Interviewer: The binder covers a surface of strands, loops and helices, largely polar and dotted with basic side chains, on a DNA endonuclease from unclassified Caudoviricetes.

The target sequence is: MIEQWRYLYYQGVLSDTYEVSSFGNIRNAKSKKLLKPQYTGYAHVRINHNGRVQNIRLHRAVASTFLRKLDTDSVVNHINNDKTDNRVCNLEWISQAMNVRNSLMTRGILNEETI

The starting minibinder, with 80 residues and two helices facing the target, is: MSEESAEEKLRRRLLFMKPDLEEDLKGIVKKFKKTLEKYLKAVKEGDKKGAKKYYEQLNAIVGDYQEAASEYAQILAGLQ

Predicted structure:
């Protein structure tokens, strides 16, 4: 598997300054210098994006840049339950509709027959 | 041993994410408190450039909190 780099796409905005990789790395696009993440919960970096300096969590940056996102998608899951493994192949979007459906199934309001 | 249902898989994934988002939220709140102290000091000392800088940082931290809190609310909705 070869590391692929793309300009960061996040919050509907394409960066002209930062790139993210399919392995979960982030770098300055011009200098190619890697940014060192901080860990408080999920790994994150503090960068200027979309007109403001913000903390961007790497798993969301990778998923937003490399995966198709539906309007109903809201959170990014680590498929193997390893939050340090931000390879794109280990990431998936979870939709708000799936979260609501799961809650209704748990409470017994829906069942598999009503699907 | 029977296979885990789709509902059980989603619940396990949500439960896995919950503590990490809680830690993110706690870290964001801590950063807000520290930055607020710097802002109030800059205002008290008449440091207009510092006050503007820290005000802008406070607004950015609120944005970080709103994003993480929205995700946390989505996880809780899935767990009830």
């Amino acid at each position: 598997m070869i590391e692929q780099w793309r300009y960061l796409y996040y919050q509907g905005v394409l960066s002209d300054t930062y790139e993210v990789s399919s392995f979960g790395n982030i770098r300055n696009a011009k200098s190619k210098k890697l940014l060192k993440p901080q860990y408080t919960g999920y790994a994150h970096v503090r960068i200027n994006h979309n007109g403001r300096v913000q903390n961007i969590r790497l798993h969301r940056a990778v998923a937003s840049t490399f995966l198709r996102k539906l309007d109903t998608d809201s959170v990014v899951n680590h498929i193997n339950n390893d939050k340090t493994d931000n390879r794109v192949c280990n990431l998936e979007w979870i939709s708000q509709a799936m979260n609501v459906r799961n809650s209704l199934m748990t409470r017994g309001i829906l069942n598999e027959e009503t699907i | 041993m029977s296979e885990e249902s789709a509902e059980e898989k989603l619940r396990r994934r949500l439960l896995f994410m919950k503590p990490d988002l809680e830690e993110d939220l706690k870290g964001i709140v801590k950063k807000f408190k520290k930055t607020l102290e710097k802002y109030l000091k800059a205002v008290k000392e008449g440091d207009k450039k510092g006050a503007k800088k820290y005000y802008e940082q406070l607004n950015a931290i609120v944005g970080d909190y709103q994003e993480a809190a929205s995700e946390y609310a989505q996880i809780l909705a899935g767990l009830q």

How are the mutants judged?

Designer: Structures and effects on binding all come from a computer model, and none is measured. Each mutant is compared with the parent, meaning the best design so far.

Interviewer: What do I28D and D64L do together?

Designer: They are predicted to strengthen binding greatly, and both carry forward. On helix 1, Ile28 has no stable partner, whereas Asp28 hydrogen-bonds to target Thr40 and forms a salt bridge with Arg57. On helix 2, Leu64 gives up the aspartate's salt bridge to target Arg52 and lies against His44, Asn55 and Arg57. Either substitution could account for the gain.

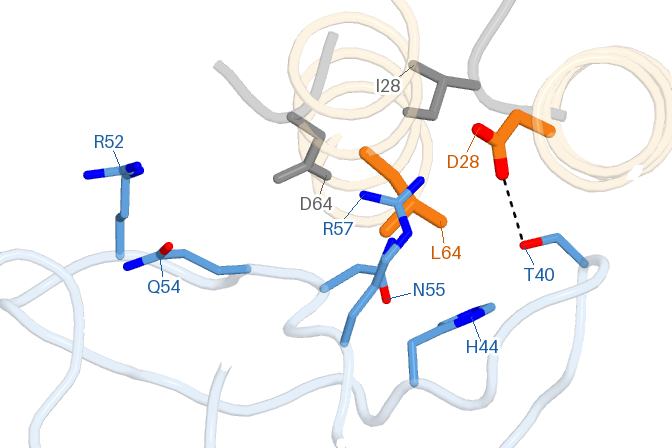
I28D and D64L near target Thr40, His44, Arg52 and Arg57, with old side chains gray, new ones orange and target residues blue. In every panel, a dashed line is a polar contact in that particular model; the description keeps to bonds found in a majority of the models.

Interviewer: What about A60Q?

Designer: It is predicted to be strongly deleterious. Ala60, on helix 2, sits against target Gln54 and Asn55, with a backbone hydrogen bond to the latter. The mutant has no reliable placement, perhaps because glutamine needs more room.

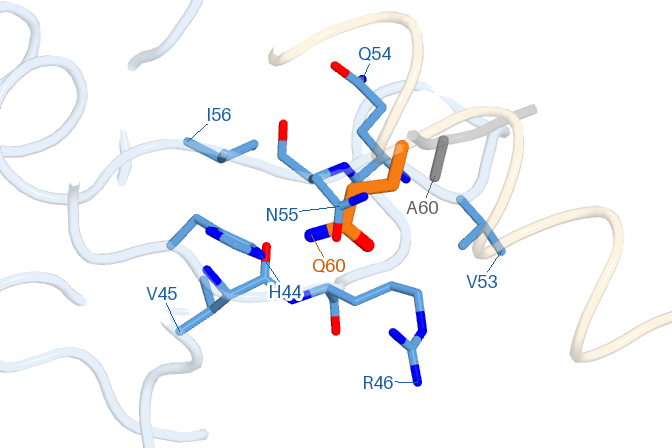
A60Q, overlaid on the parent's pose, with target Val53, Gln54 and Asn55.

Interviewer: How does Q74R fare?

Designer: It is predicted to bind far worse. Gln74, late in helix 2, hydrogen-bonds to target Ser74. Arginine's length or charge may suit that spot poorly, but the mutant's complex is too uncertain to tell.

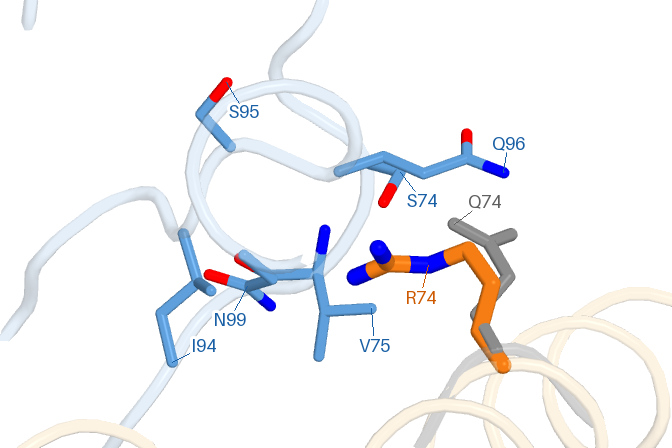
Q74R, overlaid on the parent's pose, with target Ser74, Val75 and Gln96.

Interviewer: And A60G with L64F?

Designer: The pair is predicted to be very harmful, leaving no dependable bound arrangement. Both parent residues touch the target strand around Asn55. Glycine may loosen the helix and phenylalanine may crowd the strand, but their effects cannot be separated.

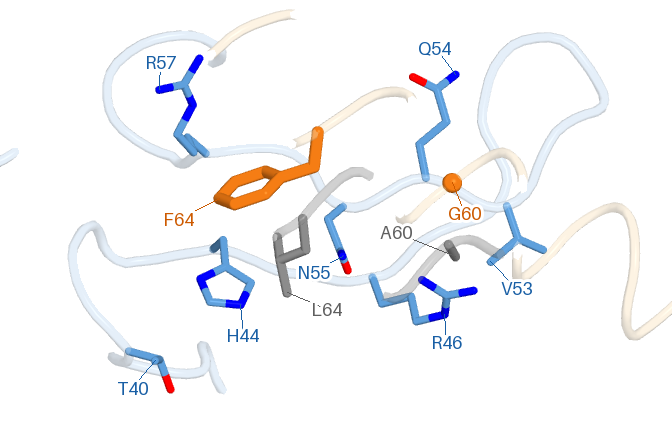
A60G and L64F with target His44, Gln54, Asn55 and Arg57.

Interviewer: What happens with E23H and E67D?

Designer: They are predicted to weaken binding sharply. In the parent, Glu23 pairs with target Lys83, while Glu67 reaches target Tyr10, Arg57 and Arg60. Histidine removes one negative charge and aspartate shortens the other's reach. Either might explain why the mutant finds no clear position.

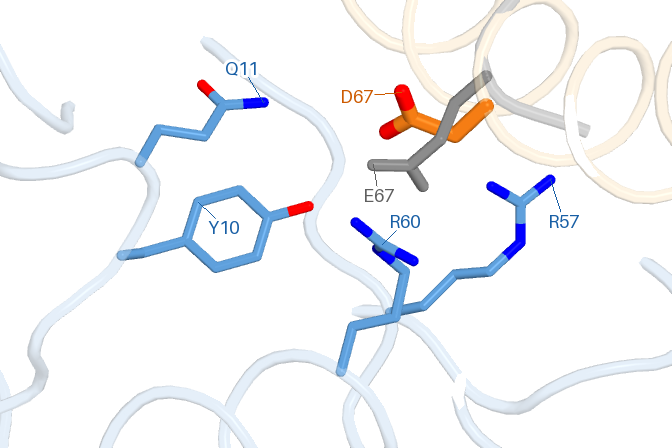
E67D, overlaid on the parent's pose, with target Tyr10, Gln11, Arg57 and Arg60.

Interviewer: What does A60S do?

Designer: It is predicted to bind worse. Serine keeps alanine's contact with target Gln54 and backbone bond to Asn55, but trades packing against Asn55 for another hydrogen bond. That bond may not repay the cost of taking a hydroxyl out of water.

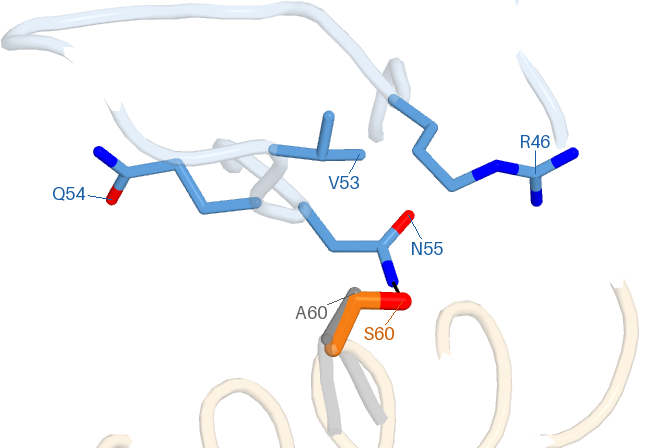
A60S with target Arg46, Val53, Gln54 and Asn55.

Interviewer: How about L21Y?

Designer: It is predicted to be beneficial, and Tyr21 joins the parent. Both side chains rest against target Tyr42 from helix 1. Nearby, binder Asp24 gains packing and a hydrogen bond at target Gly41, while binder Asp20 loses touch with Tyr42. The aromatic ring may seat the helix better on this loop.

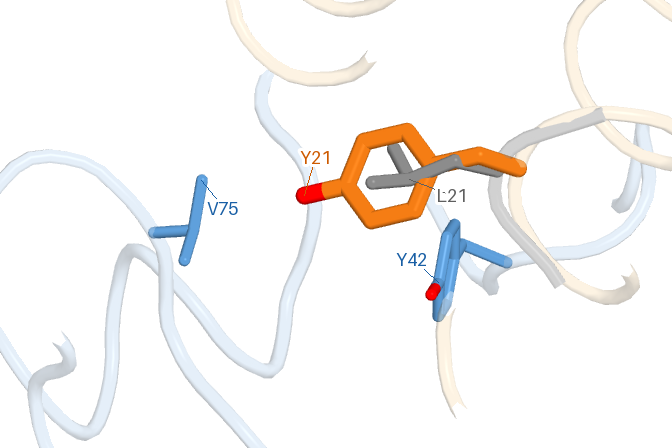
L21Y with target Tyr42 and Val75.

Interviewer: What comes of M17T with E71Y?

Designer: This mutant is predicted to bind much worse and cannot be placed with confidence. In the parent, Met17 covers target Val75 and Asn77, and Glu71 touches Val75 and pairs with target Arg60. Threonine is shorter and less suited to a helix, and tyrosine is uncharged, so both could contribute.

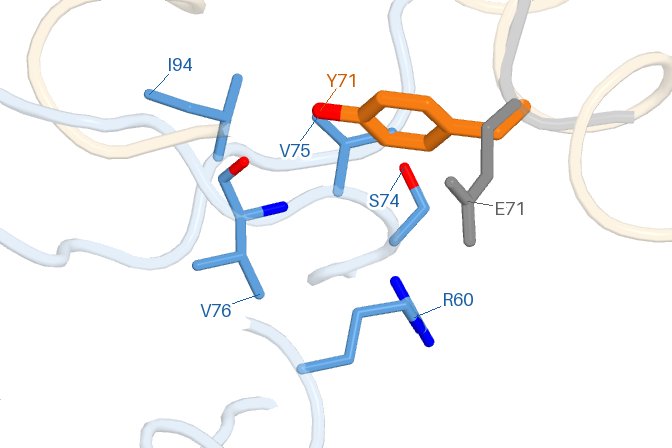
E71Y, overlaid on the parent's pose, with target Arg60, Ser74 and Val75.

Interviewer: And A68Y?

Designer: It is predicted to be highly deleterious. Ala68, on helix 2, only grazes target Arg57. No trustworthy complex emerges with tyrosine, which suggests that the space beside the alanine cannot hold a large ring.

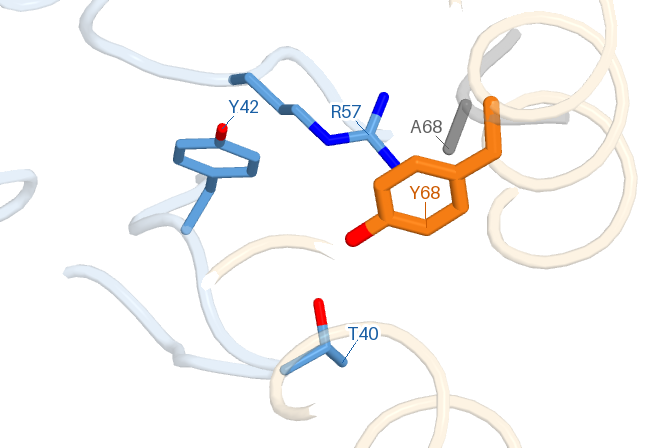
A68Y, overlaid on the parent's pose, with target Thr40, Tyr42 and Arg57.

Interviewer: What is the effect of A6E?

Designer: It is predicted to be neutral, so the parent stays. Near the start of helix 1, alanine touches target Leu104, and glutamate touches Ile109 instead. The added charge finds no salt-bridge partner on the target.

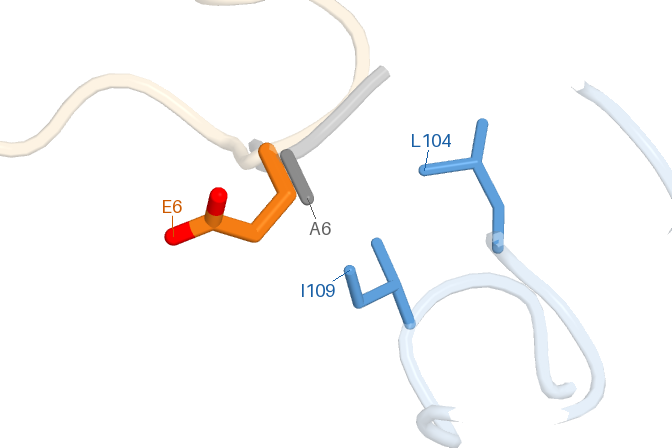
A6E with target Leu104 and Ile109.

Interviewer: And of L10I?

Designer: It is predicted to be harmless, but is not kept. Leu10 contacts target Ile94 and Val100, while isoleucine retains only Val100. This part of helix 1 seems to accept either hydrophobic shape.

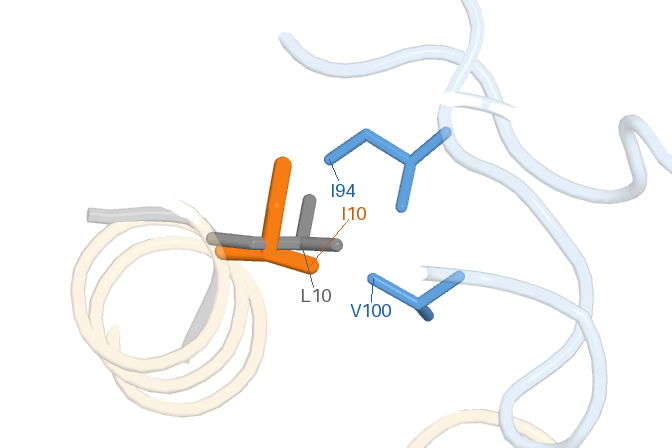
L10I with target Ile94 and Val100.

Interviewer: How does L64G compare?

Designer: It is predicted to be neutral, and Leu64 stays. Glycine loses the packing against target His44, Asn55 and Arg57 but keeps the backbone hydrogen bond to Arg57. Leucine's packing thus looks dispensable, and the earlier gain may owe more to removing Asp64 or adding Asp28.

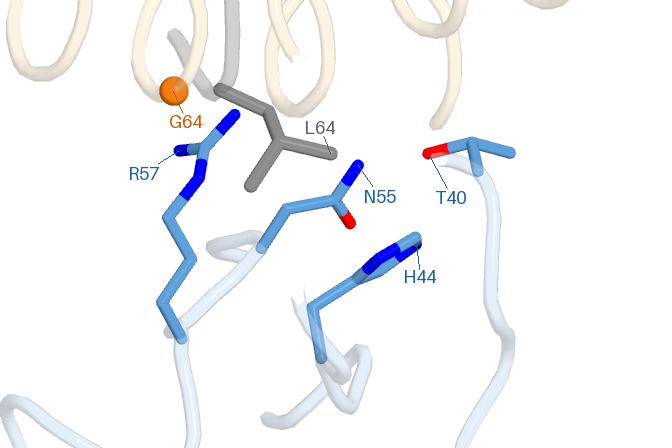
L64G with target Thr40, His44, Asn55 and Arg57.

Interviewer: What about F16N with D28I?

Designer: Together they are predicted to be helpful, and this mutant becomes the parent. Asn16, on helix 1, keeps phenylalanine's contact with target Asn81 and adds a hydrogen bond, as two amides can. The restored Ile28 leans on target Thr40, giving up the hydrogen bond there and the salt bridge to Arg57. Neither substitution can be credited alone, but Asp28 appears unnecessary in this setting.

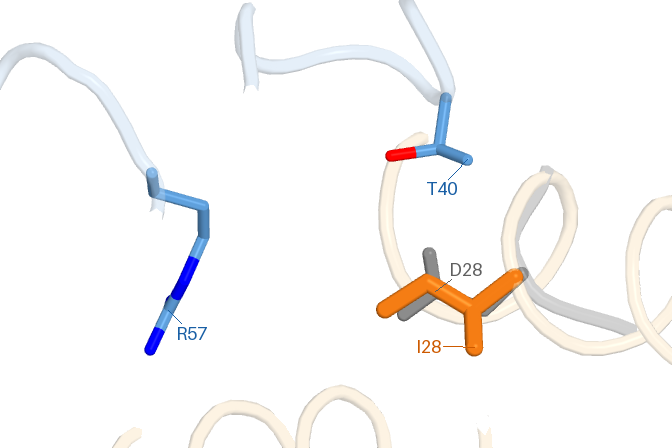
D28I with target Thr40 and Arg57.

Interviewer: What do A6L and D20N give?

Designer: They are predicted to weaken binding greatly. Binder position 6 has no lasting contact in this parent or the mutant. Asp20 touches target Tyr42 and pairs with Lys83, whereas Asn20 holds neither. The binder shifts, losing contacts to target Gly41, Asn77 and Asn81. The missing charge is a plausible cause, though it is not isolated.

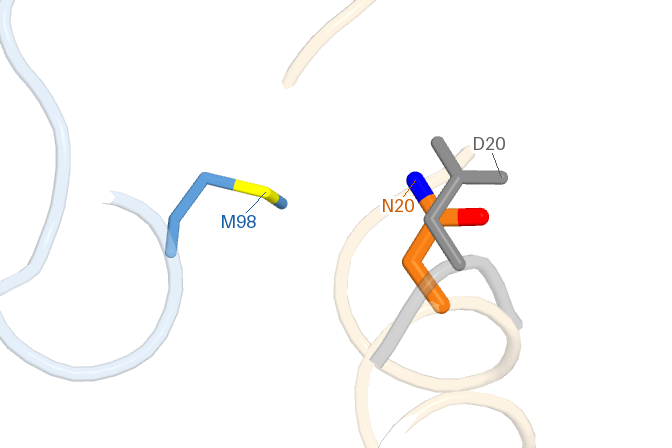
D20N, with the parent overlaid on the mutant's pose and target Met98 drawn.

Interviewer: How do Y21W and L64V fare?

Designer: They are predicted to be very harmful, with no credible binding geometry. In the parent, Tyr21 meets target Tyr42, and Leu64 lies across target His44, Asn55 and Arg57. Since glycine is tolerated at 64, lost packing is an unlikely explanation. Tryptophan's bulk or valine's branching next to the backbone could be responsible.

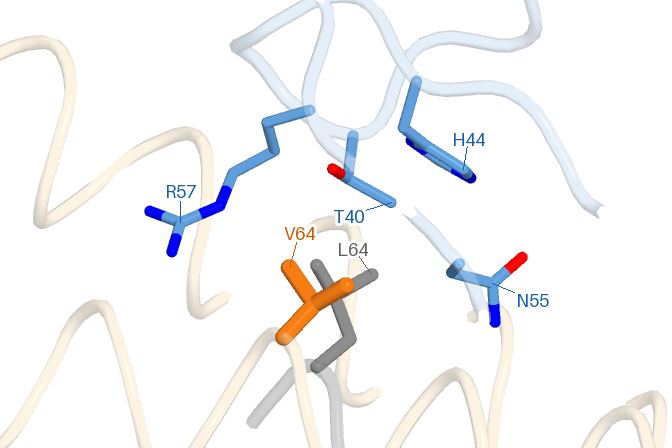
L64V, overlaid on the parent's pose, with target His44, Asn55 and Arg57.

Interviewer: And L10V with E71K?

Designer: That mutant is predicted to bind far worse, and its position is unresolved. In this parent, Leu10 touches target Met98 and Asn99, and Glu71 bridges target Arg57 and Arg60. Lysine would probably repel those arginines, though the shorter valine may also matter.

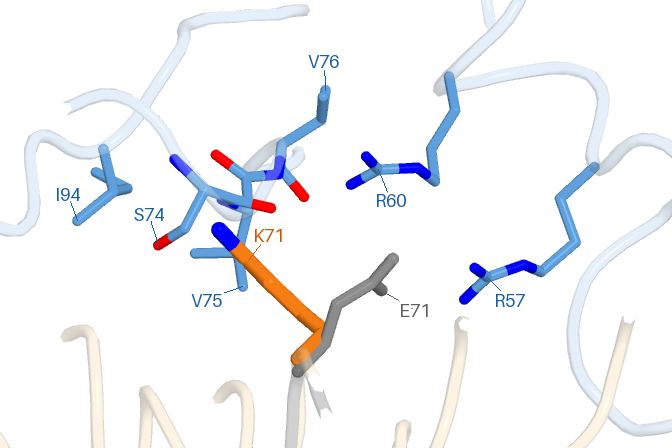
E71K, overlaid on the parent's pose, with target Arg57, Arg60 and Val75.

Interviewer: Which design is best overall?

Designer: The one carrying F16N, L21Y and D64L. It is predicted to bind far better than the start, with a confidently modelled interface.

Its sequence is: MSEESAEEKLRRRLLNMKPDYEEDLKGIVKKFKKTLEKYLKAVKEGDKKGAKKYYEQLNAIVGLYQEAASEYAQILAGLQ

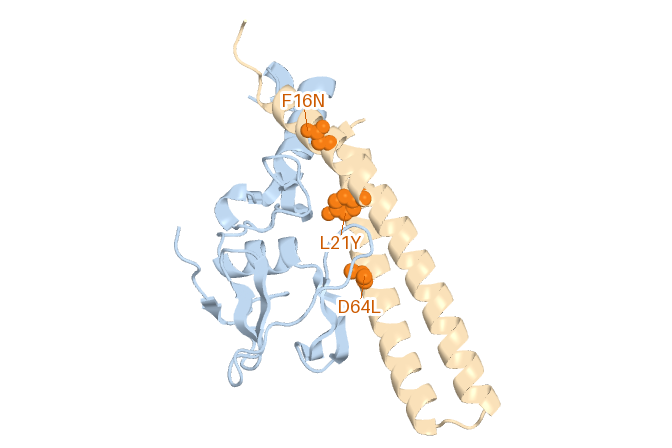
The whole final complex, with the target pale blue, the binder pale orange and side chains that differ from the start as orange spheres.

Interviewer: What does this target want from a binder?

Designer: The predictions favor acidic side chains facing its basic ones: binder Asp20 and Glu23 at target Lys83, and binder Glu67 and Glu71 around target Arg57 and Arg60. Alongside them, binder Asp24 hydrogen-bonds to the target loop from Thr40 to Tyr42, and binder Met17 covers target Val75.

They also favor tyrosine at binder position 21 and small alanines at 60 and 68. Leucine or glycine serves at 64, and Asn16 does well in combination with Ile28. Positions 6 and 10 allow some variation.

They argue against glutamine or serine at 60, tyrosine at 68 and arginine at 74. Neutralizing, shortening or reversing the acids at 20, 23, 67 and 71 also looks risky, although that evidence comes entirely from paired substitutions.